Mutating a nanobody against a glycosyl transferase family 3 domain protein

The target was a glycosyl transferase family 3 N-terminal domain-containing protein from the Parcubacteria group.

Target sequence: MGHPFAKMFETALSKSTPTDNAVLTEAMRLLGKGYSPEEIFSVLERMSHGRLDDDETEILVEAVEEFETYRP

Starting nanobody, numbered sequentially: QVQLQESGGGLVQAGGSLRLSCVASGRTISLDNVVWFRQAPGKERKFVAAILSESLIYAESVKGRFTISRDNAKNTVHLQMNSLKPEDTAVYYCHSRDLETGEQYWGKGTQVTVSS

Here is the predicted structure of the unmutated complex.
């Protein structure tokens, strides 16, 4: 059973481009609503592993790296 | 060397306003993605607001009071803070990632103090 954020991020990933990272945008919206940056980070990090699509990997890694800076 | 510089902090009474600015020093870089954080003494750094390309995102605690914007002509990002409260007291930091190089830049922070 996947994490609820994972479904949301998969949808955003399908809409993402190199100049418009919808995964990052959705992750930031969750952060603004008060969700844990550690929880958001862990979902993004897990999703970034083992993907065959290089473009998807780049999108997810950018979001992971951004959220790494938000962790205490 | 590229560094972000925050400005516009200061002491203000509750209900007042301040306008923070975030600019790059050294060489010109694009400010497409800028995030503001704040940190009060003894507390964790907290997200305040972000401008990601054209998307504006706010923490619930500042929605309706703070507005983030980018002035592309001046390559500056602003945080307009209205209806300030004592709980807004913190050092405010900006952060940016250069989309072309992937490099991250941080400011040293600007103090905002809101007296009751």
């Amino acid at each position: 059973m996947g994490h609820p954020f994972a479904k949301m991020f998969e949808t955003a990933l399908s809409k993402s481009t190199p100049t418009d990272n919808a995964v990052l945008t959705e992750a930031m919206r969750l952060l603004g609503k008060g969700y844990s940056p550690e929880e958001i980070f862990s979902v993004l990090e897990r999703m970034s592993h083992g993907r065959l699509d290089d473009d998807e990997t780049e999108i997810l890694v950018e979001a992971v790296e951004e959220f790494e800076t938000y962790r205490p | 060397q590229v560094q972000l510089q925050e400005s516009g902090g200061g002491l203000v009474q509750a209900g007042g306003s301040l306008r923070l600015s975030c600019v790059a020093s050294g060489r010109t870089i694009s400010l497409d993605n800028v995030v503001w954080f704040r940190q009060a003494p003894g507390k964790e750094r907290k997200f305040v607001a972000a401008i990601l390309s054209e998307s504006l995102i706010y923490a619930e605690s500042v929605k309706g009071r703070f507005t983030i914007s980018r002035d592309n002509a001046k390559n500056t990002v602003h945080l307009q803070m209205n209806s300030l409260k004592p709980e807004d007291t913190a050092v405010y930091y900006c952060h940016s990632r250069d989309l072309e190089t992937g490099e991250q830049y941080w400011g040293k922070g600007t103090q905002v103090t809101v007296s009751s």

All structures and binding changes here came from a model's assessment of each interface, not from measurement.

The first candidate carried E54S, at a CDR2 position with no steady target contact. Predicted binding was essentially unchanged. Serine made no steady contact either, and although binder R97 lost its salt bridge to target E65, position 54 seemed to matter little. The starting design remained the parent.

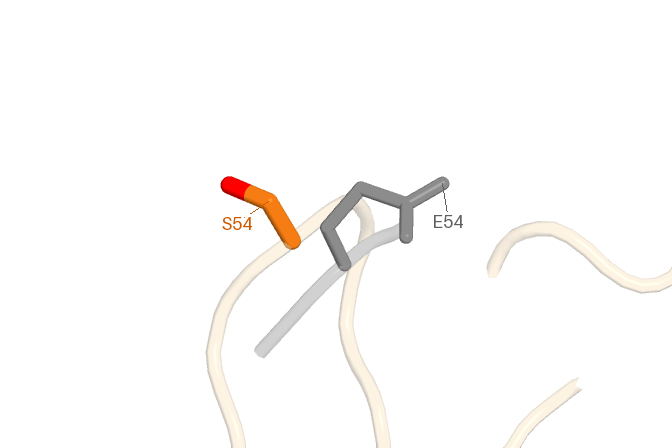
E54S, with no target residue near enough to draw; close-ups show old side chains in gray, new ones in orange and target residues in blue. The close-ups each come from a single predicted structure, whose polar contacts are dashed; the discussion ignores those that don't recur across predictions.

I57V shortened a CDR2 side chain that packed against the helical target residues M28 and R29. This candidate came out ahead in the prediction and became the parent. Valine kept the same partners, so the contacts did not explain the gain; a smaller nonpolar group may simply have fitted more comfortably.

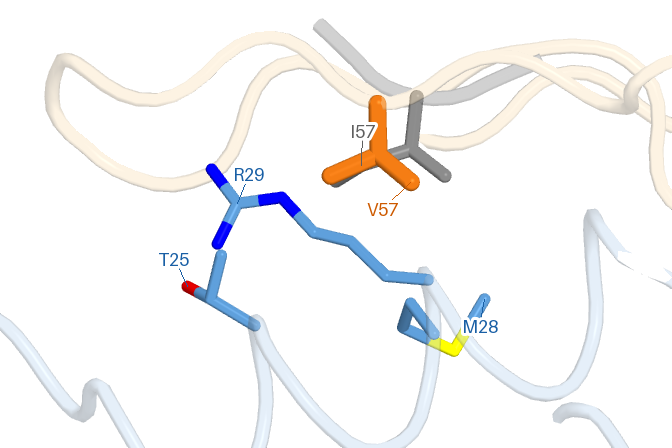
I57V beside target T25, M28 and R29.

L52G, S53D and S55D were combined in CDR2. L52 had rested on target L24, T25 and M28, S53 lay against target D20, and S55 grazed D20 and T25. Predicted binding was sharply reduced, and the mutations were dropped. The model could not place the binder reliably. Losing leucine's hydrophobic surface and adding negative charge near D20 were both plausible causes.

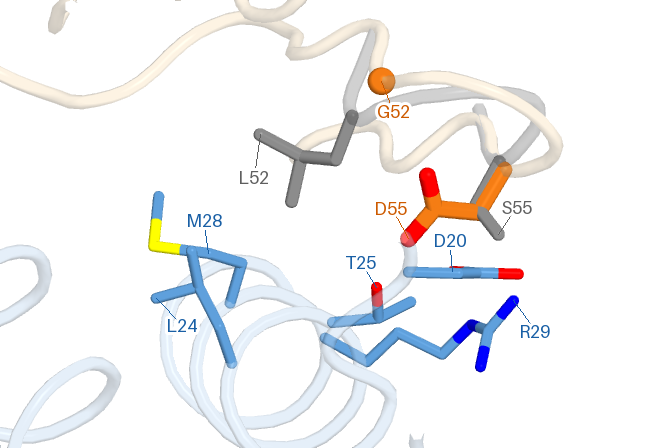
S55D and L52G, laid onto the parent's pose, with target D20, L24, T25, M28 and R29.

Next came N33S, L56T and V57I. In CDR1, N33 had hydrogen-bonded to target E66; in CDR2, L56 brushed target R29 and V57 packed on M28 and R29. The candidate was a poorer predicted binder and was set aside. S33 and T56 made no steady contacts, and binder V35 and H95 left target Y70. The missing hydrogen bond may have hurt, as may the return to isoleucine.

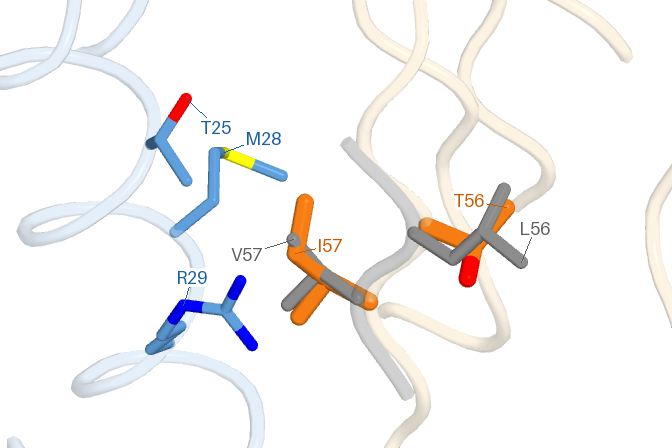
V57I and L56T near target T25, M28 and R29.

L52W put a large aromatic ring in place of the leucine lying on target L24, T25 and M28. It came out behind in the prediction, so leucine stayed. Tryptophan kept L24 and M28 and reached target E66 instead of T25, while binder V35 and H95 lost target Y70. Its bulk probably disturbed the neighboring packing.

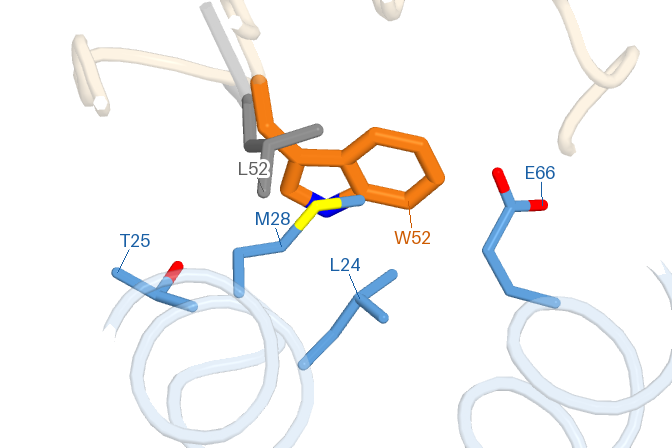
L52W among target L24, T25, M28 and E66.

V57T altered the valine packed against target M28 and R29. The mutation was predicted to diminish binding greatly and was not kept. Threonine touched the same residues, but binder L52 lost target T25 and binder H95 lost target Y70. Because threonine resembles valine with a hydroxyl replacing a methyl, the result suggested that this site preferred a nonpolar group.

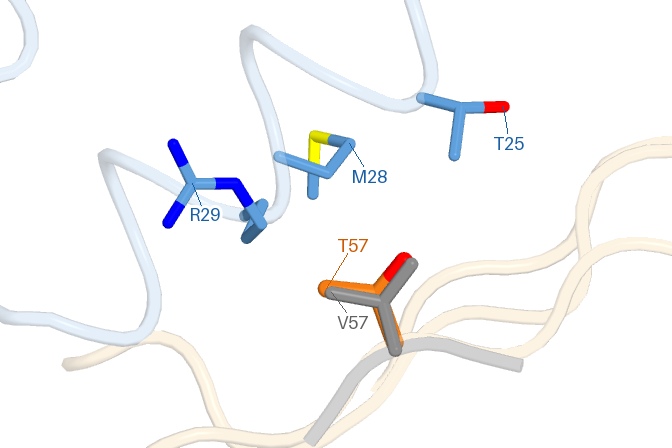
V57T beside target T25, M28 and R29.

S55R and V57D introduced charges where serine had lightly touched target D20 and T25 and valine had packed on M28 and R29. The pair fell far behind the parent in the prediction and was discarded. No dependable pose emerged. Aspartate might have been expected to pair with R29, but a charge against M28 was probably costly; the bulky new arginine could also have contributed.

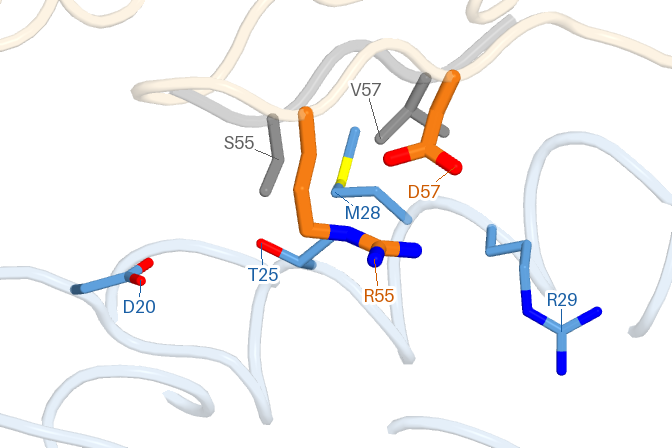
V57D and S55R with target D20, T25, M28 and R29.

In CDR3, R97K exchanged one basic residue for another at a position that packed on target E66. Predicted binding was improved, and this candidate became the parent. Lysine formed salt bridges with target E62 and E66, and binder L99 gained target T19, although binder Q104 lost T69. The slimmer side chain apparently placed its charge better among the glutamates of this helix.

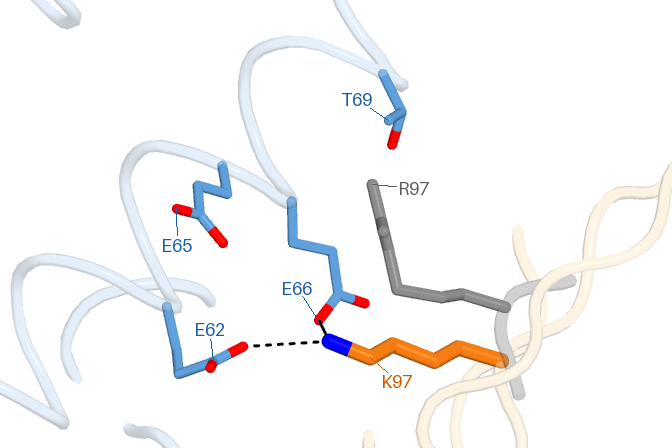
R97K with target E62, E65, E66 and T69.

S55N and A59V enlarged CDR2 residues that had only skimmed the target, serine at T25 and R29 and alanine at G32. Together they gave a better predicted binder, and both were carried forward. N55 hydrogen-bonded to target D20 and packed on T25, while V59 settled on G32, whose lack of a side chain leaves room for a neighbor. Either may have outweighed the loss of binder R45's hydrogen bonds to the target backbone.

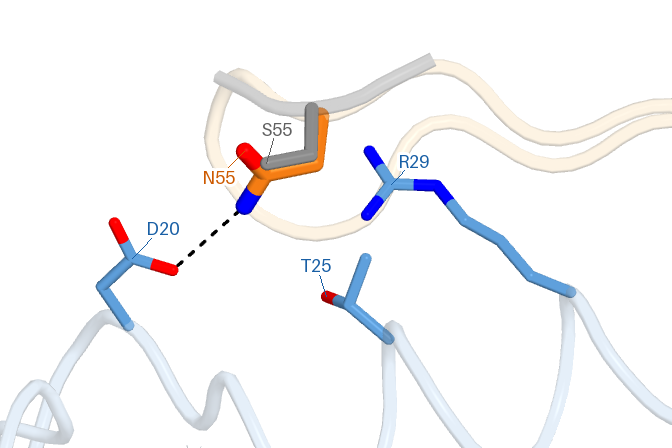
S55N near target D20, T25 and R29.

The next candidate combined L52F, S53A and V57E. L52 and V57 had flanked target M28, while S53 hydrogen-bonded to the backbone of target T19 and packed on D20. Predicted binding dropped steeply, and the parent was retained. The pose was too uncertain to read. Extra bulk at 52, a lost hydroxyl at 53 and charge at 57 were all possible causes.

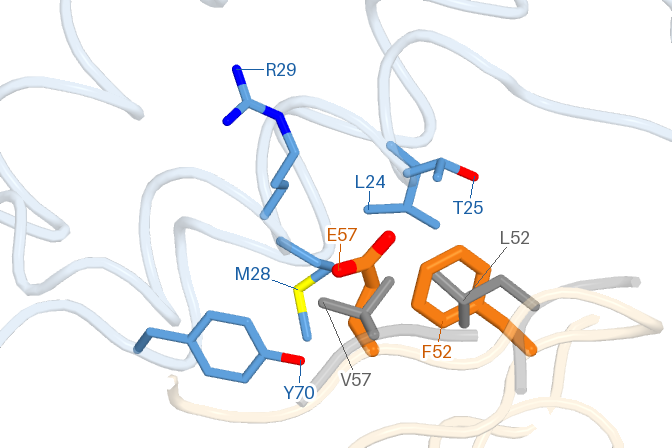
L52F and V57E with target L24, T25, M28, R29 and Y70.

S53G alone removed the side chain of the serine that met the target loop at T19 and D20. The candidate came out behind in the prediction and was not adopted. Glycine made no steady contact, suggesting that serine's hold on the loop was useful in this parent.

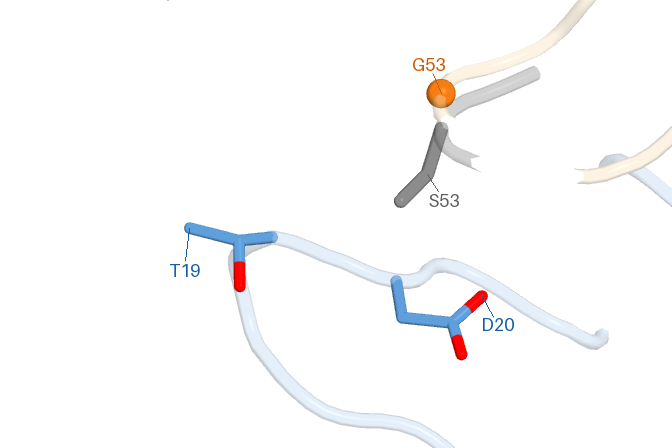
S53G beside target T19 and D20.

V35L, L56V and H95F were tried together. V35 in CDR1 had packed on target Y70, L56 grazed target R29, and H95 in CDR3 lay against target T69 and Y70. The result was a much poorer predicted binder, and the parent stood. The model found no convincing pose. Enlarging both residues beside Y70 may have crowded it, but no mutation could be singled out.

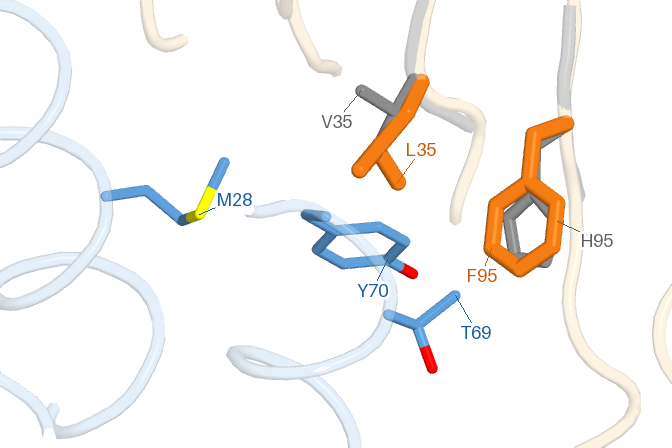
H95F and V35L, laid onto the parent's pose, with target M28, T69 and Y70.

Another candidate joined N33Y, V35L and S53G. N33 had hydrogen-bonded to target E66, V35 packed on target Y70, and S53 held the target loop at T19 and D20. The combination was predicted to boost binding and became the parent. The pose shifted: Y33 hydrogen-bonded to the backbone of target N21 and packed on L24, L35 lay on target M28 and E66, and G53 made no steady contact. Binder N55 switched its hydrogen bond from target D20 to R29, binder H95 bonded to target E66, and binder F37 and H95 left target Y70. Since S53G alone had been unfavorable, the gain probably depended on one or both of the larger CDR1 residues.

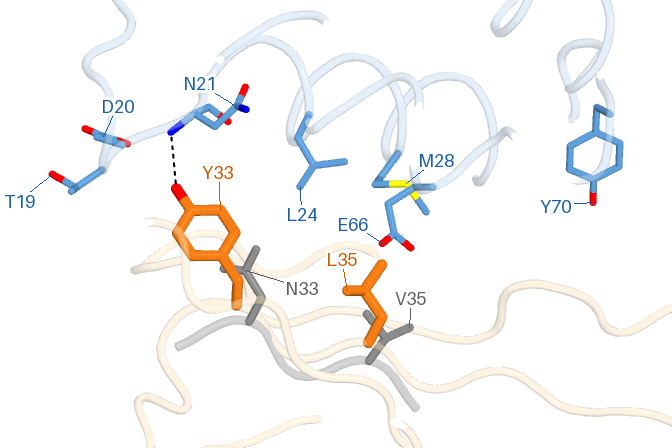
N33Y and V35L with target T19, D20, N21, L24, M28, E66 and Y70.

L52V shortened the leucine that still covered target L24, T25 and M28. Predicted binding was greatly reduced, and the mutation was rejected. No reliable pose was found. Valine was probably too short to span this patch; with tryptophan also unfavorable, the position seemed to need an intermediate size.

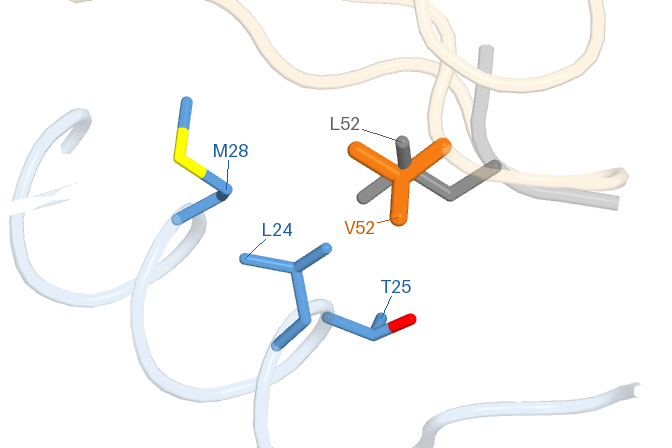
L52V facing target L24, T25 and M28.

L35V, V59A and K97R restored starting residues. L35 had packed on target M28 and E66, and V59 on target G32. K97 had touched target L24, hydrogen-bonded to the E62 backbone and formed salt bridges with E65 and E66. The candidate came out far behind in the prediction, leaving the parent in place. V35 kept only M28, A59 just reached G32, and R97 paired only with E66. Binder Y33 also moved from target N21 to E66. The loss was plausibly shared among these changes.

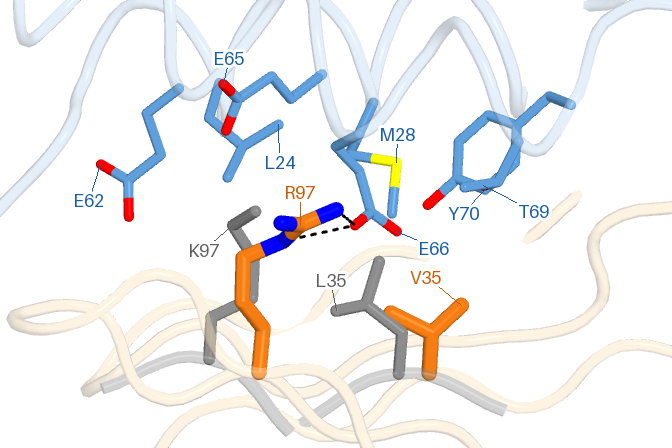
K97R and L35V with target L24, M28, E62, E65, E66, T69 and Y70.

Y33N replaced the tyrosine that bonded to the backbone of target N21 and packed on L24. This was a far poorer predicted binder, so tyrosine was kept. Asparagine made no steady contact and the pose shifted, with binder N55 losing its bond to target R29 and binder K97 losing L24 and the E62 backbone. Tyrosine's ring and distant hydroxyl appeared to anchor the arrangement adopted with L35 and G53.

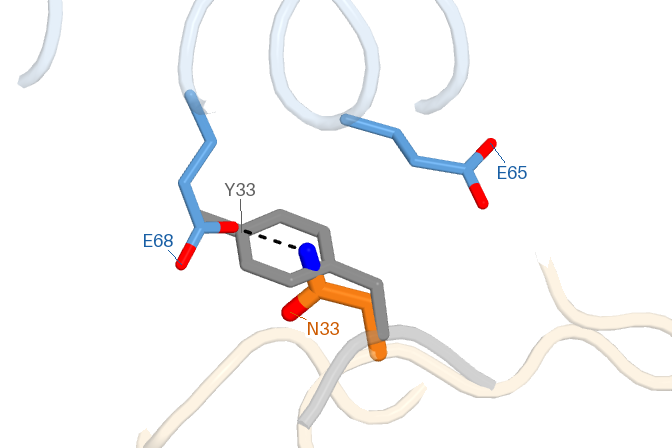
Y33N, with the parent laid onto the new pose and target E65 and E68 drawn.

L99G removed a CDR3 side chain that packed on target T19 and E62. It was predicted to diminish binding severely and was not retained. Glycine made no steady contact, and binder K97 lost target L24, the E62 backbone and its salt bridge to E65. Leucine probably helped position the lysine as well as providing its own packing, and glycine may also have loosened the loop.

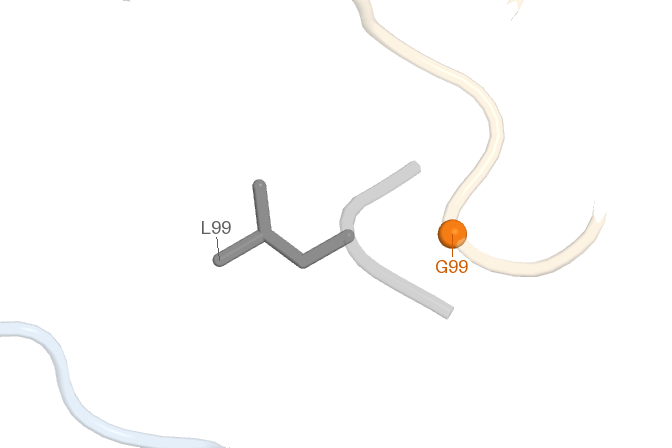
L99G, with the parent laid onto the new pose and no target residue near enough to draw.

The best design carried N33Y, V35L, S53G, S55N, I57V, A59V and R97K. It was a far better predicted binder than the starting nanobody, with a confidently modelled interface.

Final sequence: QVQLQESGGGLVQAGGSLRLSCVASGRTISLDYVLWFRQAPGKERKFVAAILGENLVYVESVKGRFTISRDNAKNTVHLQMNSLKPEDTAVYYCHSKDLETGEQYWGKGTQVTVSS

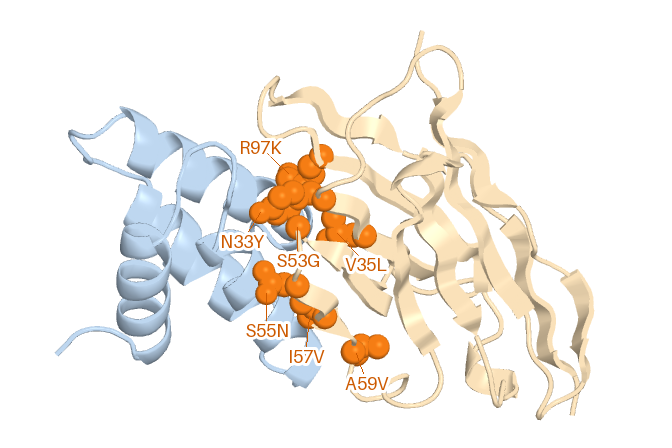
The final complex, with the target in pale blue, the binder in pale orange and the mutated side chains as orange spheres.

Overall, the predictions favored nonpolar cover for the target helix running from L24 to G32. Binder L35, framework F47, L52 and V57 gathered around target M28, while binder V59 packed on target G32 and framework E60 made a backbone hydrogen bond to it. Size mattered, with leucine preferred at 52 and valine at 57. Around this core, the predictions favored tyrosine at 33 to reach target N21 and L24, lysine at 97 against the acidic stretch of target E62, E65 and E66, and leucine at 99 on target T19 and E62. Binder N55 and H95 added hydrogen bonds to target R29 and E66, though neither was tested alone. The changes to avoid, by these predictions, were polar or charged residues at 57, much smaller or larger ones at 52, and trimming back the side chains at 33 or 99.